Interviewer: The target is acylphosphatase from a Vulcanimicrobiota bacterium.

Target sequence: MRERRNVRIRGGVQGVFFRATVRRIASRYDVHGFVRNVGTDVVEIEAEGAAEVVNAFIADVLAHPPPGARIDDLRSEAVAVLRETGFCVKADLRMRAGE

Starting nanobody sequence: QVQLVESGGGSVQAGGSLRLSCAASGNVNNIIIAGWFRQAPGKEREGVAALVISNLKAYYADSVKGRFTVSLDNAKNTVYLQMNSLKPEDTALYYCAALVDLRSPGSPPPSEELYWGQGTQVTVSA

Backbone model:
Amino acid sequence: MRERRNVRIRGGVQGVFFRATVRRIASRYDVHGFVRNVGTDVVEIEAEGAAEVVNAFIADVLAHPPPGARIDDLRSEAVAVLRETGFCVKADLRMRAGE
Amino acid sequence: QVQLVESGGGSVQAGGSLRLSCAASGNVNNIIIAGWFRQAPGKEREGVAALVISNLKAYYADSVKGRFTVSLDNAKNTVYLQMNSLKPEDTALYYCAALVDLRSPGSPPPSEELYWGQGTQVTVSA
Repeated sequence: MRERRNVRIRGGVQGVFFRATVRRIASRYDVHGFVRNVGTDVVEIEAEGAAEVVNAFIADVLAHPPPGARIDDLRSEAVAVLRETGFCVKADLRMRAGE
Repeated sequence: QVQLVESGGGSVQAGGSLRLSCAASGNVNNIIIAGWFRQAPGKEREGVAALVISNLKAYYADSVKGRFTVSLDNAKNTVYLQMNSLKPEDTALYYCAALVDLRSPGSPPPSEELYWGQGTQVTVSA
């Protein structure tokens, strides 16, 4: 029942405290992983936990974007469980060739 | 494939009520989260409410808590937004959205994607 999701939210999501907002929301859920900026218009979230808890976390993020944020697109995929503990903000990721 | 069609928008006086509907068709059993967003003139599109389909837990933006309620009619594949005690600042184009599981045989890796309706206008007069 433990899963890990890689979620990518595109839009006006950088420079608006989106990562801080996601980390704060994550503290209310038993989810583990990270949030970071990718490129110029994506926030990447990896969230690991029970499926229903991860879905609740995503729904909460969608209902509470920070002021000034615009969500244009959300895509997610299942990724390998890492049994990570904690939820942190990671350094920005530049886009890699082939991604 | 999921199609979303909003309806129920219109003009009301401040303090009034409206109920928006979002009818879903296509691969509706693959919807995992349904939500409502709105875009007021000159503003960015913002989240209003979200509903986790499996357990019907709802989440609301602070600006609408206590006034708006999201619900589901599973038999009709329709999500509703009941809007009470409407204010002029609720005037916006309201969009339904759905996070849809796109898994199909032979399509790795499994993914989800957010789908949008076309929007329905709500206008609240002072």

Designer: All structures and binding effects here are computed predictions, not experimental findings.

Interviewer: The first mutation takes the binder's tyrosine 59 to tryptophan, in CDR2. The tyrosine rests against the target's Ala56, Ala59 and Asp60. Is this expected to increase affinity?

Designer: Yes, an increase is expected. Tryptophan keeps those contacts, reaches the target's His64, and hydrogen-bonds to its Tyr29 and Asp60. The larger ring probably covers this helix face more fully. This mutant becomes the baseline, the best design so far, on which we build.

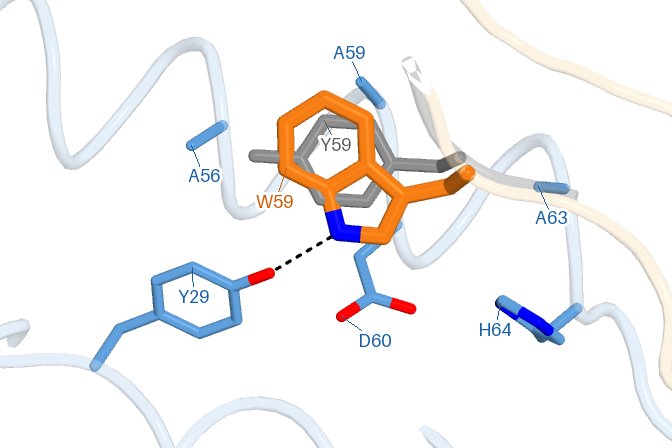
Tyrosine 59 (gray) to tryptophan (orange), with target residues including Tyr29, Asp60 and His64 in blue. Only one of the repeated predictions is pictured each time, with dashes for its possible hydrogen bonds; the discussion ignores those that don't recur across predictions.

Interviewer: In CDR1, Ile33 touches the target's Asn55, Ile58 and Ala59. Is the binder worse than the baseline after changing isoleucine 33 to asparagine?

Designer: Yes, it is predicted to bind far worse. No reliable bound arrangement emerges, but a polar amide plausibly suits this largely nonpolar patch poorly.

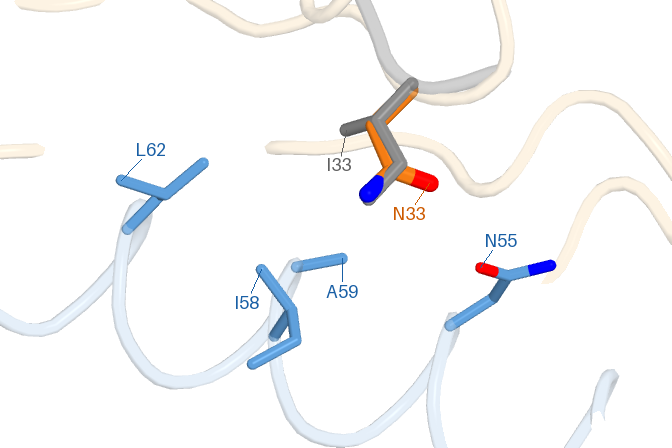
Isoleucine 33 to asparagine, beside target Asn55, Ile58, Ala59 and Leu62.

Interviewer: Leu114 in CDR3 lies against the target's Leu74, and their backbones hydrogen-bond. Would you call leucine 114 to methionine better, worse or a tie?

Designer: Worse, by prediction. Methionine keeps both interactions and reaches the target's Leu62, while the binder's Leu99 gains contact with Leu74. Holding a more flexible chain in place may cost more than those contacts return.

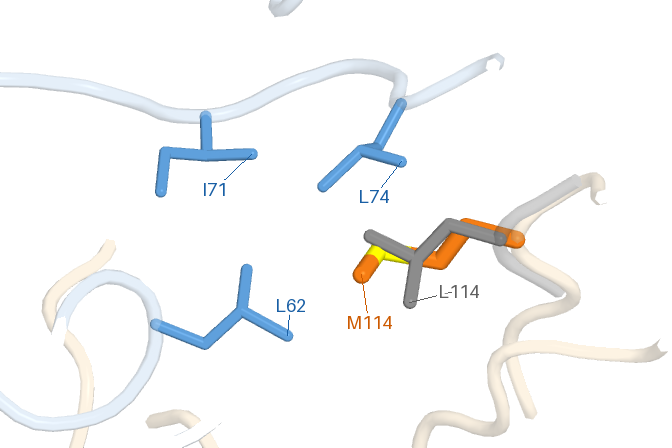
Leucine 114 to methionine, beside target Leu62, Ile71 and Leu74.

Interviewer: Ala50 in CDR2 sits against the target's Ala59. Would alanine 50 to tyrosine make binding weaker or stronger?

Designer: Much weaker, the prediction says. The mutant cannot be placed on the target with confidence. A bulky ring probably lacks room so close to the helix.

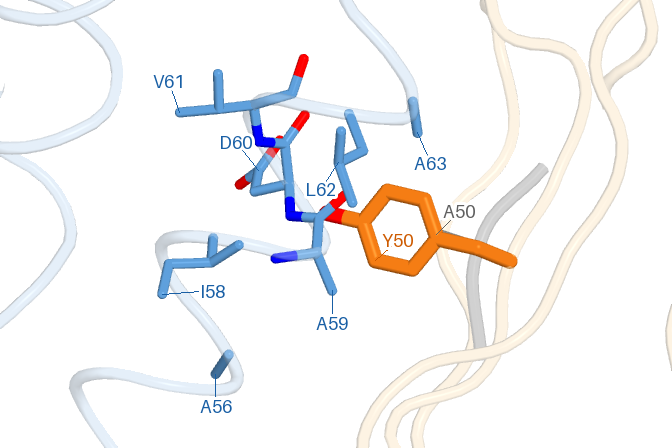
Alanine 50 to tyrosine, overlaid on the baseline pose near target Ala59, Leu62 and Ala63.

Interviewer: Now combine alanine 50 to isoleucine, tryptophan 59 to glutamate and proline 110 to asparagine. The first two meet the helix around the target's Ala59, while Pro110 in CDR3 grazes its Ser76 and Glu77. Should affinity rise?

Designer: No, little change is expected, so the baseline stays. Ile50 contacts the target's Ala59, Leu62 and Ala63, and Asn110 pairs backbones with its Ala78. Glu59 keeps the bond to the target's Tyr29 but puts negative charge near Asp60. The binder's framework Arg45 also loses its links to target Ile71 and Asp72. Gains and losses may cancel, though the individual effects cannot be separated.

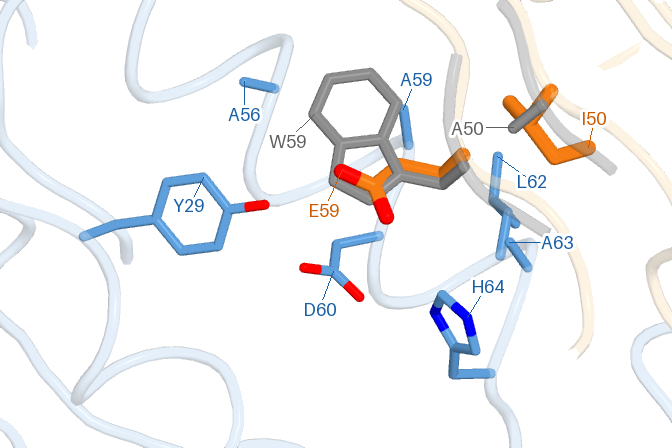
Tryptophan 59 to glutamate and alanine 50 to isoleucine, near target Tyr29, Ala59, Asp60 and Leu62.

Interviewer: Trp59 hydrogen-bonds to the target's Tyr29 and Asp60 and covers the adjoining helix. Is the binder worse after tryptophan 59 to leucine?

Designer: Yes, far worse in the prediction. Leucine still touches the target's Ala59 and Asp60, but loses the hydrogen bonds and its reach to Ala56 and His64. Contacts gained elsewhere do not compensate, which suggests that hydrophobicity alone is insufficient here.

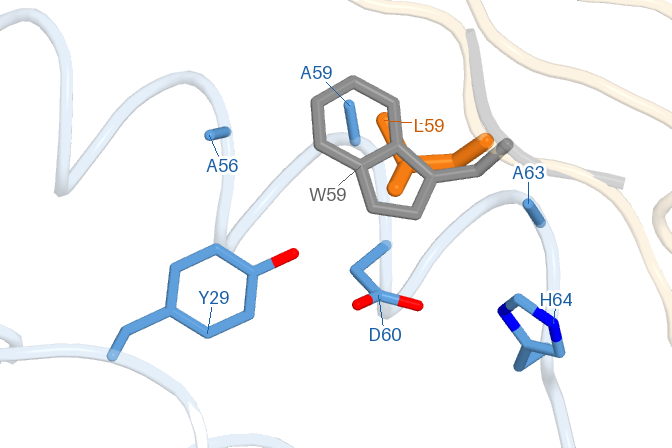
Tryptophan 59 to leucine, near target Tyr29, Ala59, Asp60 and His64.

Interviewer: Back to Leu114, the partner of the target's Leu74. Is leucine 114 to phenylalanine better, worse or a tie?

Designer: Worse, by a large predicted margin. The ring keeps the Leu74 interactions and adds the target's Leu62, but the binder's Arg45 loses its hydrogen bond to target Ile71 and its salt bridge to Asp72. The extra bulk may shift how the binder sits.

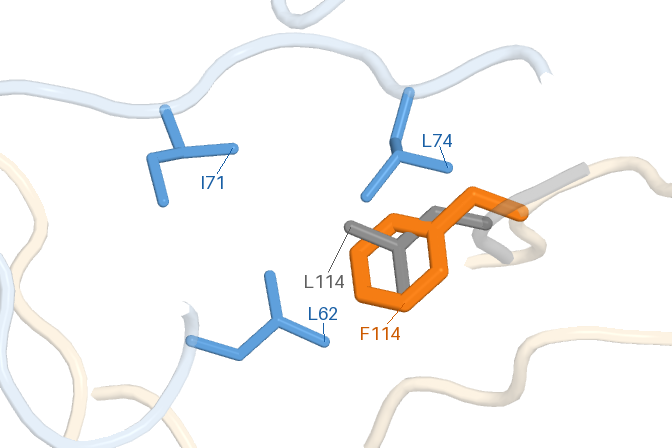
Leucine 114 to phenylalanine, beside target Leu62, Ile71 and Leu74.

Interviewer: At that same contact, would leucine 114 to isoleucine bind more weakly or more strongly?

Designer: Much more weakly, as modelled, and without a dependable pose. The size is unchanged, so shape probably matters: branching next to the backbone may disturb the pairing with the target's strand.

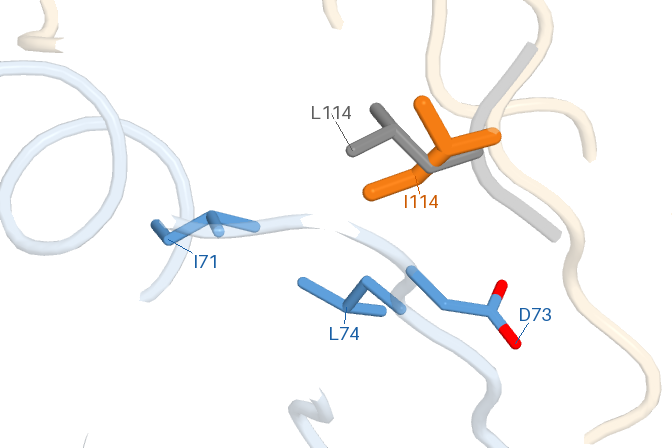
Leucine 114 to isoleucine, overlaid on the baseline pose near target Ile71, Asp73 and Leu74.

Interviewer: Glu112 in CDR3 forms a salt bridge with the target's Arg5 and hydrogen bonds with its Ser76. Is glutamate 112 to tryptophan expected to increase affinity?

Designer: No, a large decrease is expected. There is no trustworthy complex to inspect, but the big ring may fit poorly where a smaller polar residue bonds to the strand.

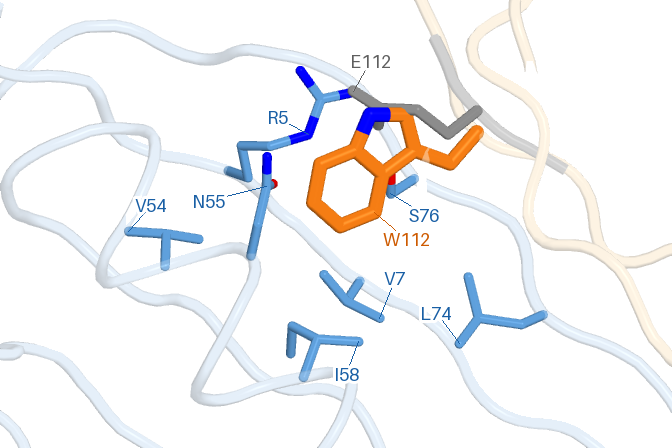
Glutamate 112 to tryptophan, near target Arg5, Leu74 and Ser76.

Interviewer: Val52 in CDR2 only brushes the target's Asn55, Ala56 and Ala59. Does valine 52 to isoleucine make a worse binder?

Designer: Yes, it is predicted to bind far worse. Isoleucine now packs against those residues, so the contacts do not explain the loss. Crowding is one possibility.

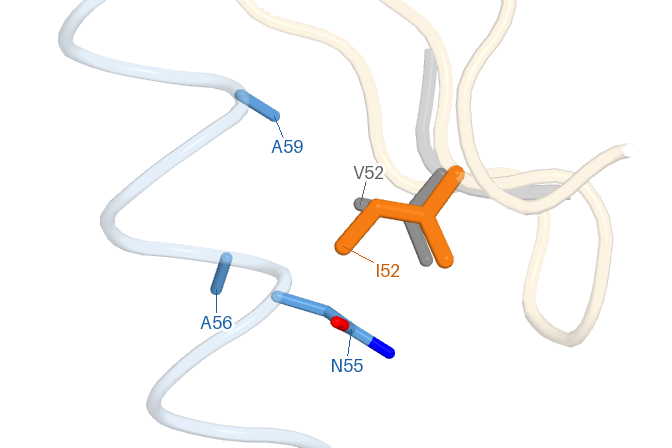
Valine 52 to isoleucine, beside target Asn55, Ala56 and Ala59.

Interviewer: Ser111 in CDR3 leans on the target's Glu77. How would you tag serine 111 to glutamate: better, worse or tie?

Designer: A predicted tie, so serine stays. Glutamate adds hydrogen bonds to the backbone at the target's Ser76 and Ala78. Placing an acid beside Glu77 may offset them.

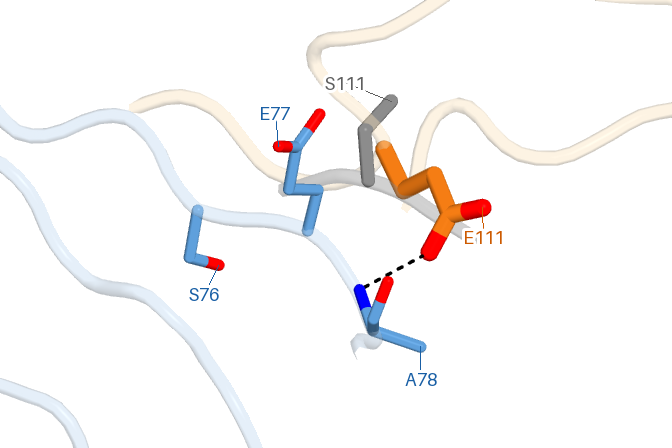
Serine 111 to glutamate, beside target Ser76, Glu77 and Ala78.

Interviewer: Pro110 hardly reaches the target's Ser76 and Glu77. Would proline 110 to valine weaken or strengthen binding?

Designer: Strengthen it, according to the prediction, and this becomes the baseline. Valine makes equally scant contact, and the binder's Ser111 eases away from Glu77, so contacts offer no explanation. Removing proline's backbone constraint might let the loop settle better.

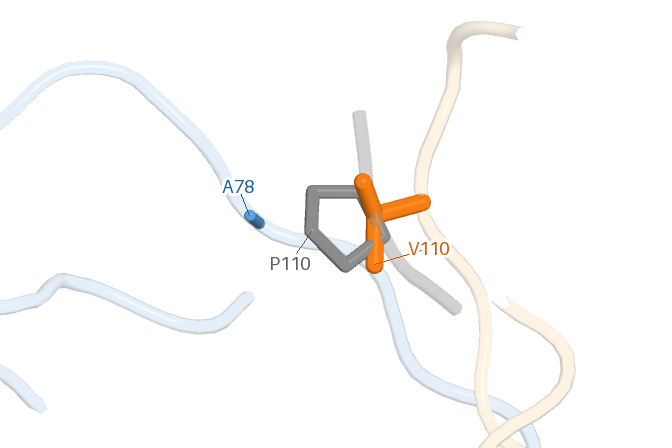
Proline 110 to valine, near target Ala78.

Interviewer: Leu99 in CDR3 lightly touches the target's Ile58 and Leu74. Should leucine 99 to phenylalanine increase affinity?

Designer: No, a steep decrease is expected, with no convincing bound structure. Light contact need not mean there is space for a rigid ring.

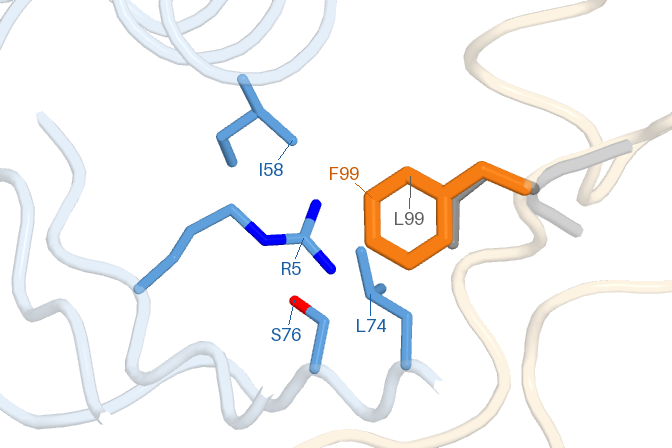
Leucine 99 to phenylalanine, near target Arg5, Ile58, Leu74 and Ser76.

Interviewer: Take isoleucine 33 to threonine, leucine 99 to tyrosine and glutamate 112 to isoleucine together. Ile33 meets the target's helix, Leu99 skims its Ile58 and Leu74, and Glu112 holds its Arg5 and Ser76. Is this mutant worse than the baseline?

Designer: Yes, its computed binding is far worse, and its placement is uncertain. Polarity at 33 and a ring at 99 echo earlier losses, but no single mutation can be blamed.

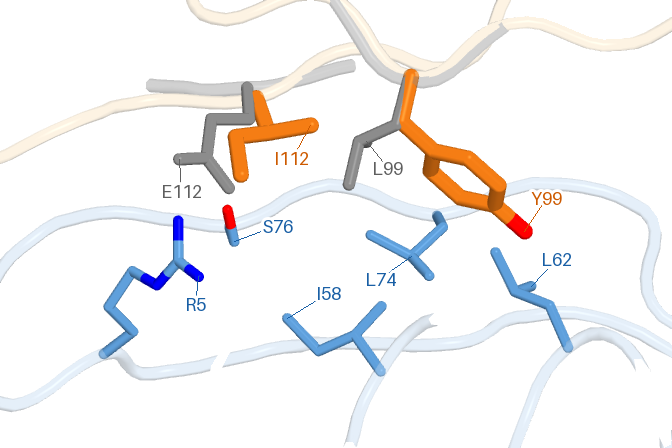
Glutamate 112 to isoleucine and leucine 99 to tyrosine, overlaid on the baseline pose near target Arg5, Ile58, Leu74 and Ser76.

Interviewer: Consider isoleucine 32 to phenylalanine in CDR1, with glutamate 113 to aspartate and leucine 114 to arginine. Ile32 touches the target's Asn55, Glu113 forms a salt bridge with its Arg75 near Asp73, and Leu114 pairs with its Leu74. Better, worse or tie?

Designer: Far worse, as predicted, with no credible pose. Putting arginine's charge against a leucine is a plausible cause, though the other mutations may contribute.

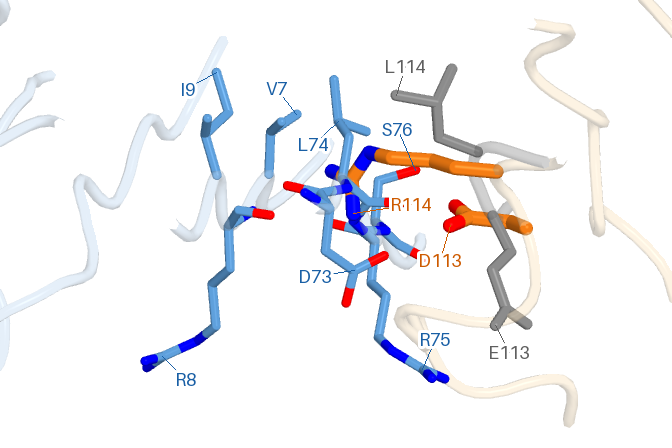
Leucine 114 to arginine and glutamate 113 to aspartate, overlaid on the baseline pose near target Asp73, Leu74 and Arg75.

Interviewer: Within CDR3, combine proline 109 to lysine, serine 111 to tyrosine and glutamate 112 to threonine. The first two graze the target's Glu77, while Glu112 bonds to its Arg5 and Ser76. Weaker or stronger?

Designer: Stronger, the prediction says, and all three enter the baseline. Tyr111 packs against the target's Glu77, which Lys109 scarcely reaches. Thr112 keeps the Ser76 hydrogen bonds without the Arg5 salt bridge. The binder's Leu99 gains contact with target Leu74, while its Ile32 leaves Asn55. A better fit along the strand or a more favorable charge near Glu77 may help, but the credit belongs to the set.

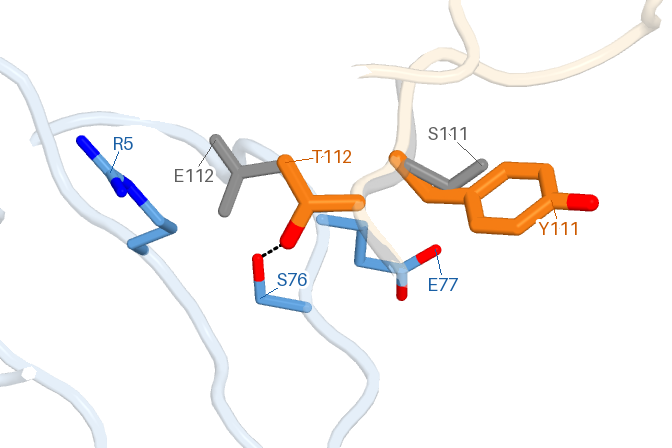
Glutamate 112 to threonine and serine 111 to tyrosine, beside target Arg5, Ser76 and Glu77.

Interviewer: On this baseline, Trp59 still bonds to the target's Tyr29 and Asp60 and touches His64. Is tryptophan 59 to leucine expected to raise affinity here?

Designer: No, a large decrease is expected again. Only packing against the target's Ala59 and Asp60 survives, and the revised CDR3 apparently cannot make up for that.

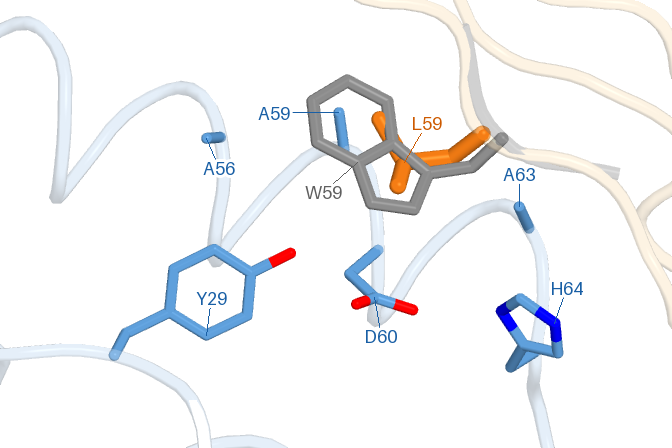
Tryptophan 59 to leucine, with target Tyr29, Ala56, Asp60 and His64.

Interviewer: Which design is best overall?

Designer: The one carrying tyrosine 59 to tryptophan, proline 109 to lysine, proline 110 to valine, serine 111 to tyrosine and glutamate 112 to threonine. It is predicted to bind far better than the start, with a confidently modelled interface.

Final sequence: QVQLVESGGGSVQAGGSLRLSCAASGNVNNIIIAGWFRQAPGKEREGVAALVISNLKAWYADSVKGRFTVSLDNAKNTVYLQMNSLKPEDTALYYCAALVDLRSPGSPKVYTELYWGQGTQVTVSA

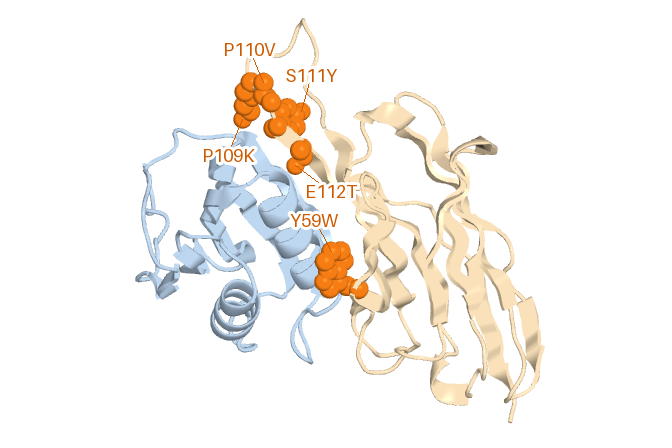
The final complex, with the target pale blue, the binder pale orange and side chains that differ from the start as orange spheres.

Interviewer: What does this target want from a binder?

Designer: The predictions favor gripping both its helix and its neighboring strand. Against the helix, they favor tryptophan at binder position 59 for broad packing and hydrogen bonds, nonpolar Ile33, and compact Ala50 and Val52.

Along the strand, they favor backbone pairing from the binder's Leu114 to target Leu74, and from a polar residue at 112 to target Ser76. The Arg5 salt bridge appears dispensable in the revised loop, and positions 109 to 112 offer room for improvement. Around this core, the binder's Glu44, Arg45 and Glu113 form salt bridges with the target's Arg70, Asp72 and Arg75 respectively, and framework Phe37 covers target Leu62, though none of these is mutated alone.

The predictions disfavor aromatic rings at 50, 99, 112 and 114, asparagine at 33, leucine at 59, and even conservative swaps at 52 and 114. Extra contacts alone are a poor guide to predicted affinity on this surface.